# Reshaping a nanobody against a bacterial phosphoribosyltransferase

Our target was a hypoxanthine phosphoribosyltransferase from the Terrabacteria group, or possibly one domain of it. The site spanned helices, strands and loops, mixing oily and charged side chains.

Target sequence: MIDFLENEALESEKKFPQFVHPIEEVFARILDFYGIQWEYEPRTFPLRWDDEGNVLEAFTPDFYLPEQNLFVELTTLRPRLTTKKNRKLKRLKELYPDINIKLFKRRELRNMMLRFGLREEVERIIGTDAQEMDE

Starting nanobody: QWQLVESGGGLVQAGGSLRLSCTASGFTVSRYASGWYRQTAGNEREWVAFILSNGITYYADSVKGRFTISRDNAKNTVYLQMNSLKPEDTAVYYCATFDVLDEDKESWGQGTPVTVSS

The predicted pose of the binder on its target:
């Protein structure tokens, strides 16, 4: 099942960066399958500063899709555990109103992988115990 | 609203052929990925074939060499040509079109039953 992603995306000989979480590689391969261009962690956005101008908090989206002008953030955390990330995204949109960003939550990632018949990978990567992945 | 309507299913003897059609309305089908899936009673829906917006095609191992997915942009229609059919191909066949970046841009057909008799 995963082989059809490898048969098409990998035949382009694309060099992948070192991903932090397995779901990021799966997402990148799915983007390659669709022919969607992407950049991994291309930009860090300061969100909060001290009185001296030092950055206290920042956010780096997982991907940027240049043709769509869209930043993407993935999370495998259960919905109840995504509150901090949602607040960071709200702050990002307030400070940088011209950027577009979409959060793919656990349910959306599960549905995406299931479209590709990746049931075993869903359980391994996203399953009920993937709560520690918060990036 | 995005709508897909399948047709072309039916009863056929093993070794025979059928062509399934999936006509889209409410959107231009060639802008998105489309696929065929099949389902037998009591089982999960199984992927069969994809065609991408750029025309590249993919097939499940179980159908490779026997099935061909194609698209007629003028008719806004996706096809599945099924040759050398086996009883194991008996299922309800569904077409789907989707955008991986926007869950709201997803549609499934109603399903068209295919029965392959031995």
């Amino acid at each position: 099942m995963i082989d059809f992603l490898e048969n098409e995306a990998l035949e382009s000989e694309k060099k992948f960066p070192q991903f932090v979480h397995p779901i990021e590689e799966v997402f990148a391969r799915i983007l390659d399958f669709y022919g969607i261009q992407w950049e991994y962690e291309p930009r860090t956005f300061p969100l909060r500063w001290d009185d001296e101008g030092n950055v206290l908090e920042a956010f780096t989206p997982d991907f940027y899709l240049p043709e769509q002008n869209l930043f993407v953030e993935l999370t495998t955390l259960r919905p109840r555990l995504t509150t901090k990330k949602n607040r960071k995204l709200k702050r990002l949109k307030e400070l940088y109103p011209d950027i577009n960003i979409k959060l793919f939550k656990r349910r959306e990632l599960r549905n995406m992988m299931l479209r590709f018949g990746l049931r075993e990978e869903v359980e391994r990567i996203i399953g009920t115990d993937a709560q520690e992945m918060d990036e | 609203q995005w709508q897909l309507v399948e047709s072309g299913g039916g009863l056929v003897q093993a070794g025979g052929s059928l062509r399934l059609s999936c006509t889209a309305s409410g959107f231009t089908v060639s802008r998105y990925a489309s696929g065929w899936y099949r389902q037998t009673a009591g089982n999960e829906r199984e992927w069969v074939a994809f065609i991408l917006s750029n025309g590249i095609t993919y097939y499940a191992d179980s159908v490779k060499g026997r099935f061909t997915i194609s698209r007629d942009n003028a008719k806004n229609t996706v096809y599945l040509q099924m040759n050398s059919l086996k009883p194991e191909d008996t299922a309800v066949y569904y077409c789907a079109t989707f955008d991986v970046l926007d869950e709201d841009k997803e549609s499934w057909g109603q399903g068209t039953p295919v029965t392959v008799s031995s």

Every structure and binding outcome here was computed, not measured. Numbering runs sequentially along each chain, without an antibody scheme. Each trial modified the best design so far, the incumbent, in its binding loops, the CDRs.

## Leu52→Trp and Leu101→Tyr

We began with two leucines, in CDR2 and CDR3, becoming aromatic. The starting nanobody could not be placed reliably on the target, so its contacts were unknown. For this binder, the swaps were predicted to hinder binding. The placement stayed uncertain, offering no explanation.

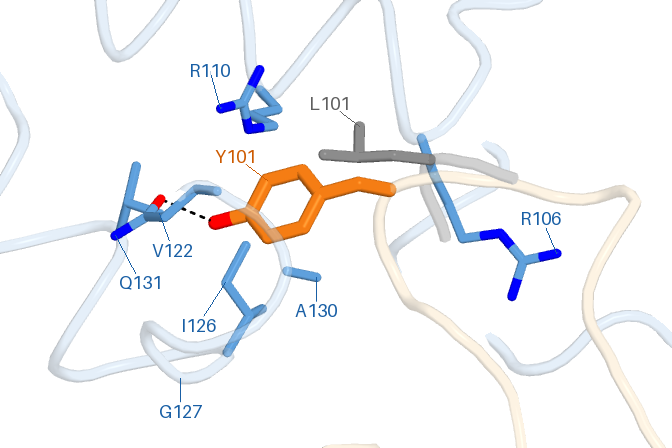
Leu101→Tyr near target Arg106, Arg110 and Ile126, with the old binder overlaid on the new pose (old side chain gray, new orange, target blue). Each close-up shows one of several predicted models, with close polar atoms joined by dashes; the text goes by what most predictions agree on, which may be fewer bonds.

## Phe98→Tyr, Asp99→Glu and Leu101→Phe

Next, three CDR3 side chains each grew a little. Together they made predicted binding weaker. No trustworthy pose emerged, and no single swap could be blamed.

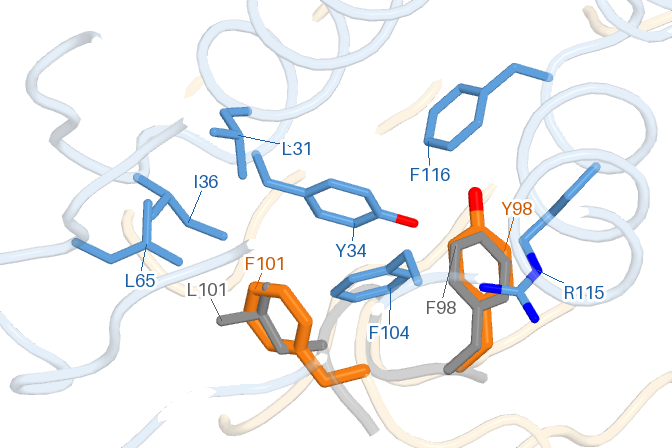
Leu101→Phe and Phe98→Tyr with target Tyr34, Leu65, Phe104 and Arg115.

## Glu106→Arg

This swap reversed a charge in CDR3. The computed verdict was a binder likely looser than the incumbent, with no dependable contacts to say why.

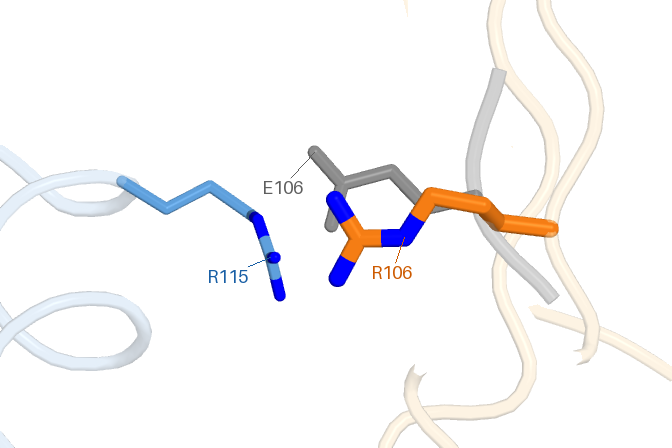
Glu106→Arg beside target Arg115.

## Tyr58→Phe and Glu103→Pro

Here CDR2 gave up a hydroxyl, and CDR3 traded an acid for rigid proline. The modelled interaction was essentially undisturbed, and its geometry remained unresolved. The starting design stayed.

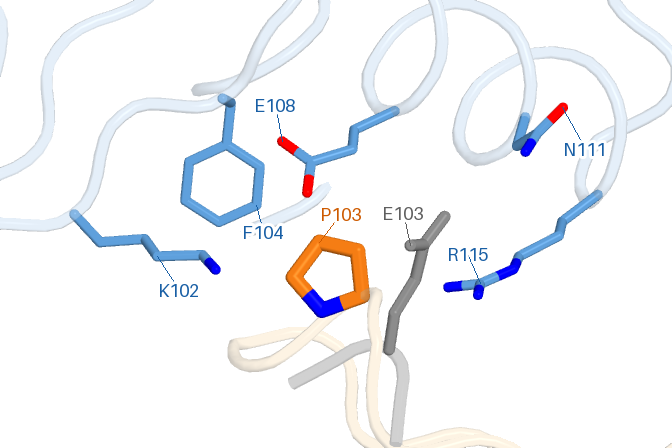
Glu103→Pro with target Glu108, Asn111 and Arg115.

## Asp99→Gln, Val100→Phe and Leu101→Asn

Three consecutive CDR3 residues became an aromatic flanked by two amides. This variant was predicted to engage the target less strongly than the incumbent did. Without a credible pose, the cause stayed open.

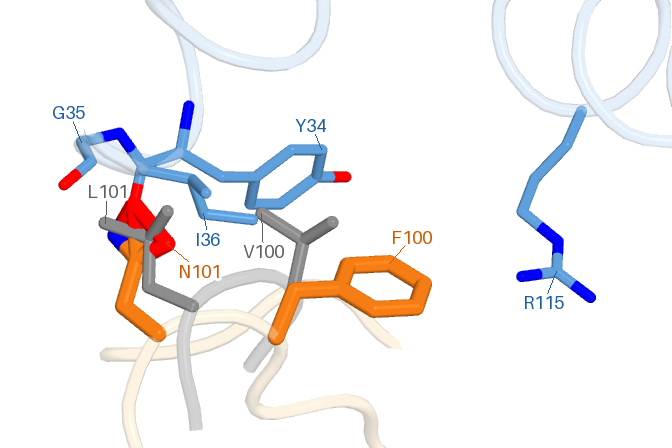
Val100→Phe and Leu101→Asn near target Tyr34, Ile36 and Arg115, with the old binder overlaid on the new pose.

## Tyr58→Thr and Leu101→Ile

This trial put beta-branched residues, which fork next to the backbone, into CDR2 and CDR3. The pair hindered predicted binding, and again the contacts were unreadable.

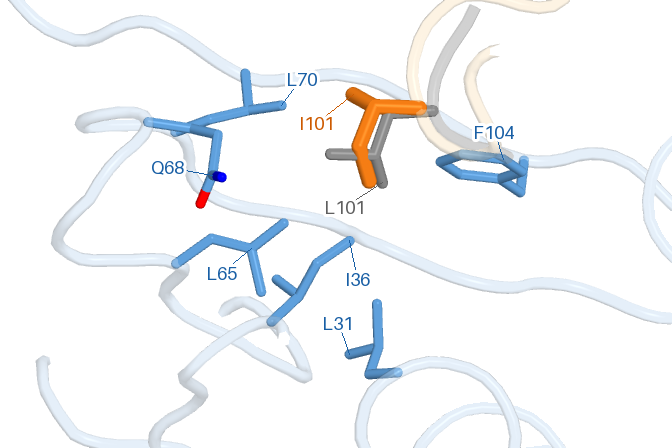
Leu101→Ile among target Leu65, Gln68 and Phe104.

## Leu52→His and Tyr58→Thr

The same threonine now came with a histidine, both in CDR2. The swaps made predicted binding about the same, left the pose unsettled and were set aside.

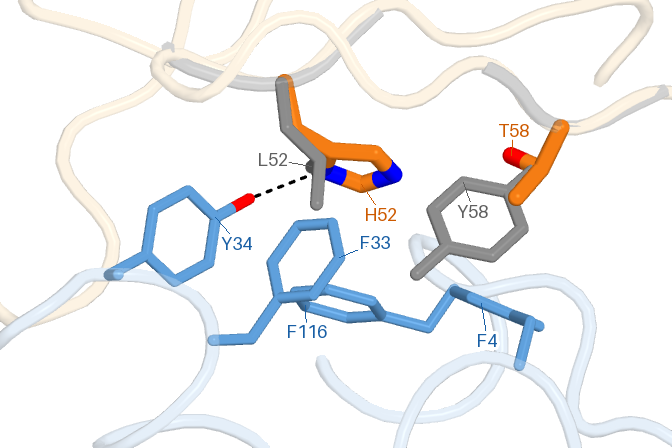
Leu52→His and Tyr58→Thr near target Phe33 and Tyr34, with the old binder overlaid on the new pose.

## Phe50→Ile

Still on the starting design, a CDR2 ring became an aliphatic chain. The prediction put this binder on par with the incumbent. Ile50 rested against target Phe116, but that brought no clear advantage, and the swap was not kept.

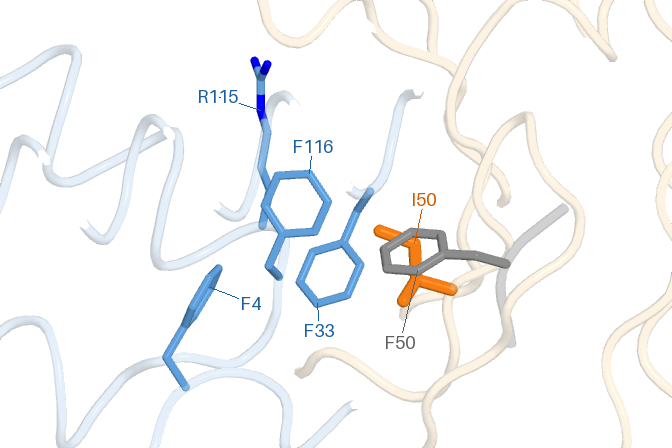
Phe50→Ile with target Phe33 and Phe116.

## Leu52→Val

Leu52 in CDR2, with no known partners, was shortened by one carbon. With this swap, the modelled interaction was greatly reinforced, and the variant became the incumbent.

Val52 lay against target Tyr34. A compact hydrophobic side chain plausibly let the loop settle onto that ring where a longer one could not.

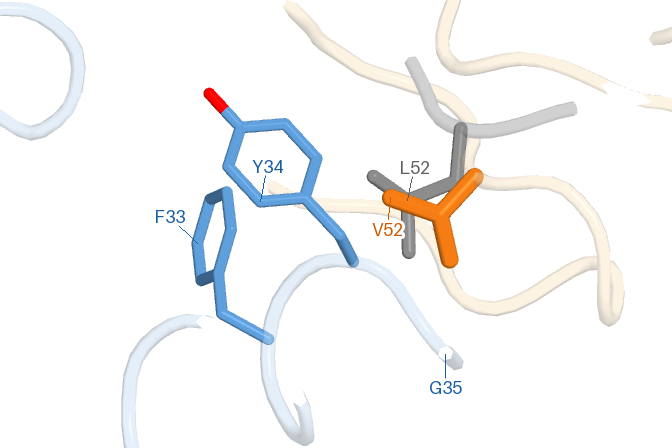
Leu52→Val beside target Phe33, Tyr34 and Gly35.

## Phe50→Glu, Ile56→Asn and Phe98→Tyr

In CDR2, Phe50 had grazed target Phe33 and Ile56 had no lasting partner. In CDR3, Phe98 had leaned on target Arg115. The triple variant was predicted to engage the target more strongly than the incumbent did, and all three swaps were carried forward.

The pose shifted. Tyr98 packed against target Tyr34 and Arg115 and hydrogen-bonded to Tyr34. Glu50 only brushed target Ile2 and Tyr34, while Asn56 stayed free. The new hydrogen bond was a tempting explanation, but this trial could not apportion credit.

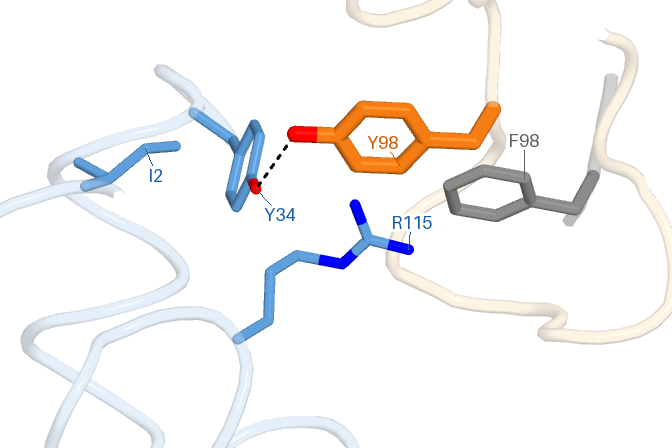
Phe98→Tyr with target Ile2, Tyr34 and Arg115.

## Tyr98→Phe

This swap removed only the hydroxyl that bonded to target Tyr34. For this binder, it was predicted to hinder binding. Phe98 still touched target Tyr34 and Arg115, suggesting that the hydroxyl added something beyond ring packing.

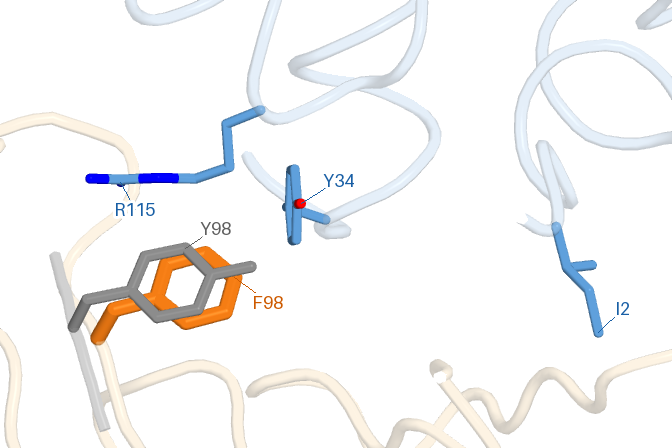
Tyr98→Phe with target Ile2, Tyr34 and Arg115.

## Ala33→Pro and Glu106→Tyr

The binder's Ala33, in CDR1, had touched target Tyr34, while its Glu106 formed a salt bridge with target Arg115. The two swaps made predicted binding stronger, and both joined the incumbent.

Pro33 kept the Tyr34 contact, and Tyr106 found no steady partner. Elsewhere, Glu50 settled onto target Phe33, and Val100 took over from Leu101 against target Ile36. Proline may have stiffened CDR1, though neither swap was tested alone. Notice that the design improved while giving up a salt bridge.

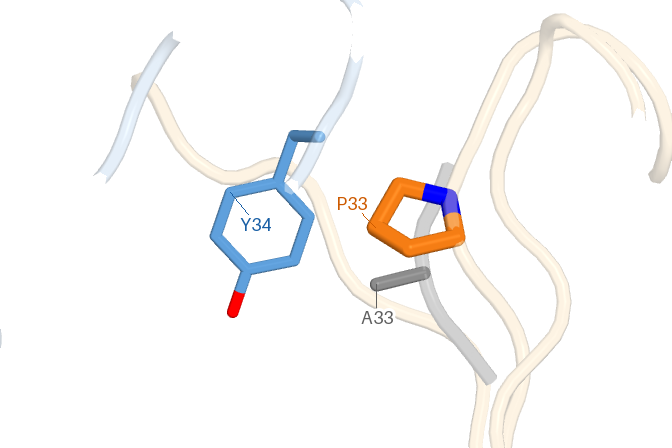
Ala33→Pro against target Tyr34.

## Tyr98→Phe alongside Pro33 and Tyr106

The hydroxyl was removed from the new incumbent, where Tyr98 still bonded to target Tyr34. The computed verdict was a binder likely looser than the incumbent. Packing on target Tyr34 and Arg115 survived without the hydrogen bond, again pointing to the hydroxyl.

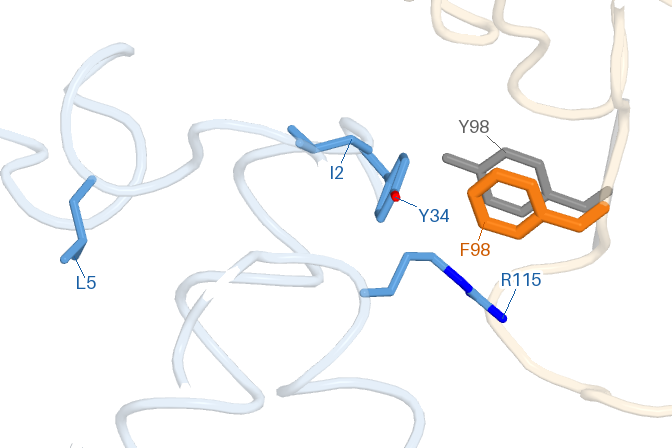
Tyr98→Phe with target Leu5, Tyr34 and Arg115.

## Tyr58→Gly, Leu101→Thr and Tyr106→Ile

Tyr58 had packed against target Phe33 and hydrogen-bonded to its backbone. Leu101 had nestled among target Leu65, Gln68 and Phe104, with a backbone hydrogen bond to Lys102. Tyr106 had no regular contact. With these swaps, the modelled interaction was severely undermined.

The binder could no longer be placed reliably. Trimming two packing side chains at once was the likely cause, although their shares could not be separated.

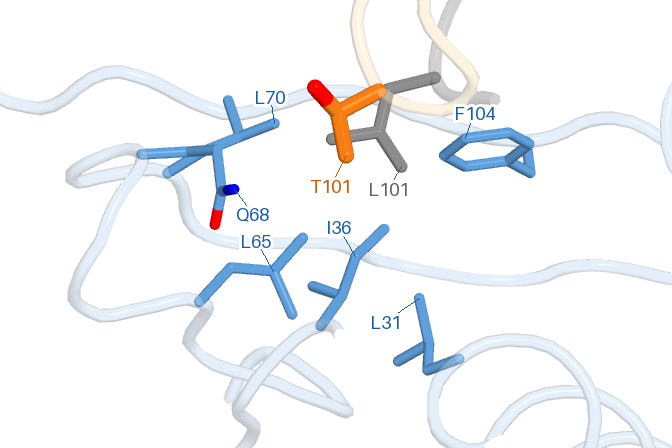
Leu101→Thr among target Leu65, Gln68 and Phe104.

## Tyr98→His

Tyr98, lying against target Tyr34 and Arg115, became a smaller, more polar ring. This variant was predicted to engage the target far less strongly than the incumbent did.

Yet His98 kept both packing partners and a hydrogen bond to Tyr34. Glu50 lost target Phe33, while the binder's Trp47 gained target Phe4. Those contacts hardly explained so large a drop. Perhaps tyrosine's size and reach mattered as much as the bond itself.

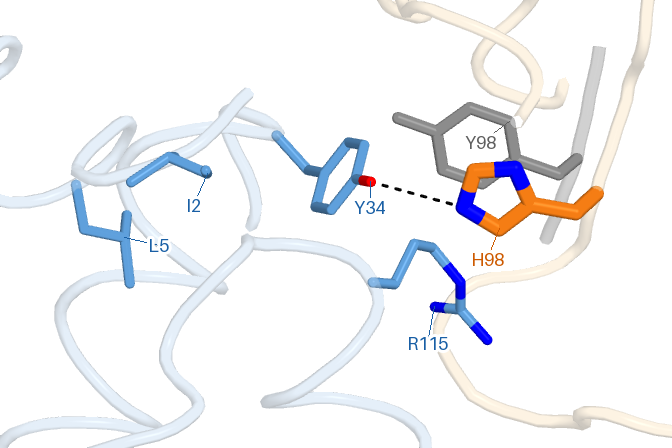
Tyr98→His with target Leu5, Tyr34 and Arg115.

## Val100→Trp

Val100 in CDR3 had sat against target Tyr34 and Ile36. For this binder, tryptophan there was predicted to hinder binding greatly.

Trp100 reached target Ile36, Leu65 and Phe104, and the pose moved. The binder's Trp47, Ser53 and Asn54 gained contacts, but Tyr98 lost its hydrogen bond and Glu50 left target Phe33. The bulky ring probably pushed the binder out of a better arrangement.

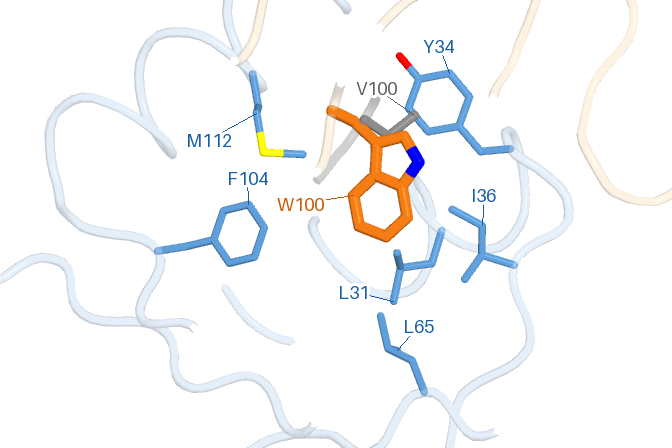
Val100→Trp among target Tyr34, Ile36, Leu65 and Phe104.

## Leu101→Ile

This swap merely moved a branch on the side chain touching target Leu65, Gln68 and Phe104. It made predicted binding weaker. Ile101 kept Leu65 and Phe104 but lost Gln68 and the backbone hydrogen bond to target Lys102. Shape, it seemed, counted even at equal size.

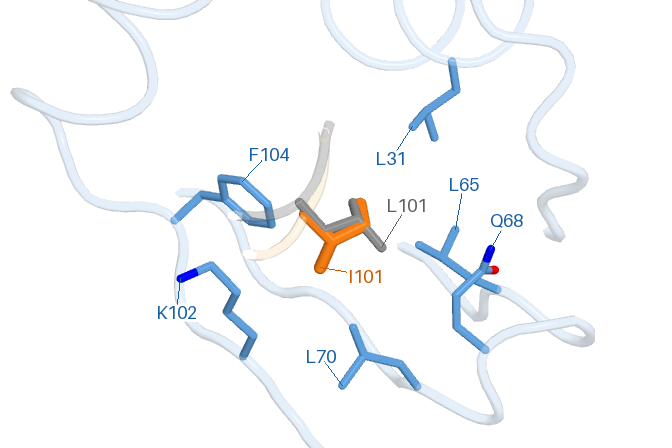
Leu101→Ile with target Leu65, Gln68, Lys102 and Phe104.

## Glu103→Arg

Glu103 in CDR3 had formed a salt bridge with target Arg107 and a hydrogen bond with Asn111, while sitting near the target's Glu108. With its charge reversed, the binder was predicted to be looser than the incumbent.

Arg103 lost both bonds and faced the like charge of Arg107. That arginine apparently mattered more here than the neighbouring acid did.

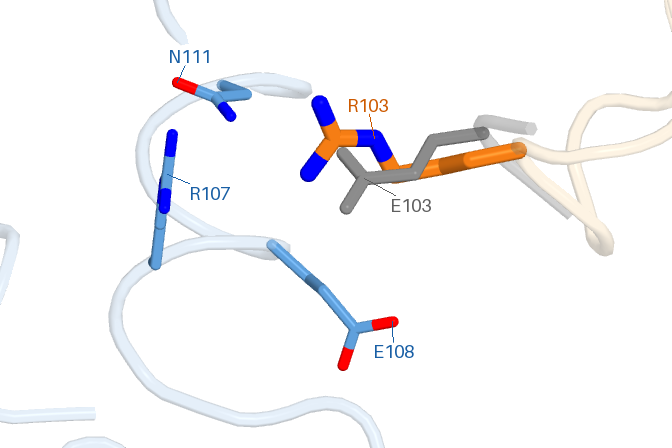
Glu103→Arg with target Arg107, Glu108 and Asn111.

## What this target wants from a binder

The best design carried Ala33→Pro, Phe50→Glu, Leu52→Val, Ile56→Asn, Phe98→Tyr and Glu106→Tyr. It was predicted to bind far better than the start, through a confidently modelled interface.

Final sequence: QWQLVESGGGLVQAGGSLRLSCTASGFTVSRYPSGWYRQTAGNEREWVAEIVSNGNTYYADSVKGRFTISRDNAKNTVYLQMNSLKPEDTAVYYCATYDVLDEDKYSWGQGTPVTVSS

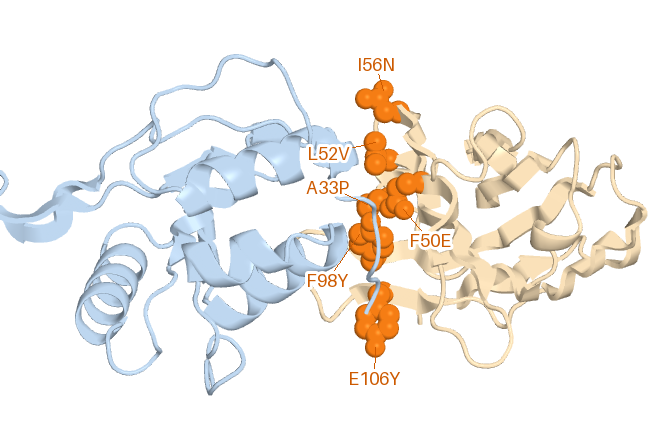
The final complex, with the target pale blue, the binder pale orange and side chains changed from the start as orange spheres.

So what should we take away? The predictions favor surrounding target Tyr34 with all three loops: a compact valine at binder position 52, tyrosine at 98 for both ring and hydroxyl, and a modest hydrophobic residue at 100. Pro33 joins that cluster, while Tyr58 and Glu50 cover target Phe33, though these three residues were never assessed individually.

Further along CDR3, the predictions favor leucine at 101 against target Leu65 and Phe104, and an acid at 103 facing target Arg107. They argue against tryptophan at 100, phenylalanine or histidine at 98, isoleucine at 101, arginine at 103, and trimming positions 58 and 101 together.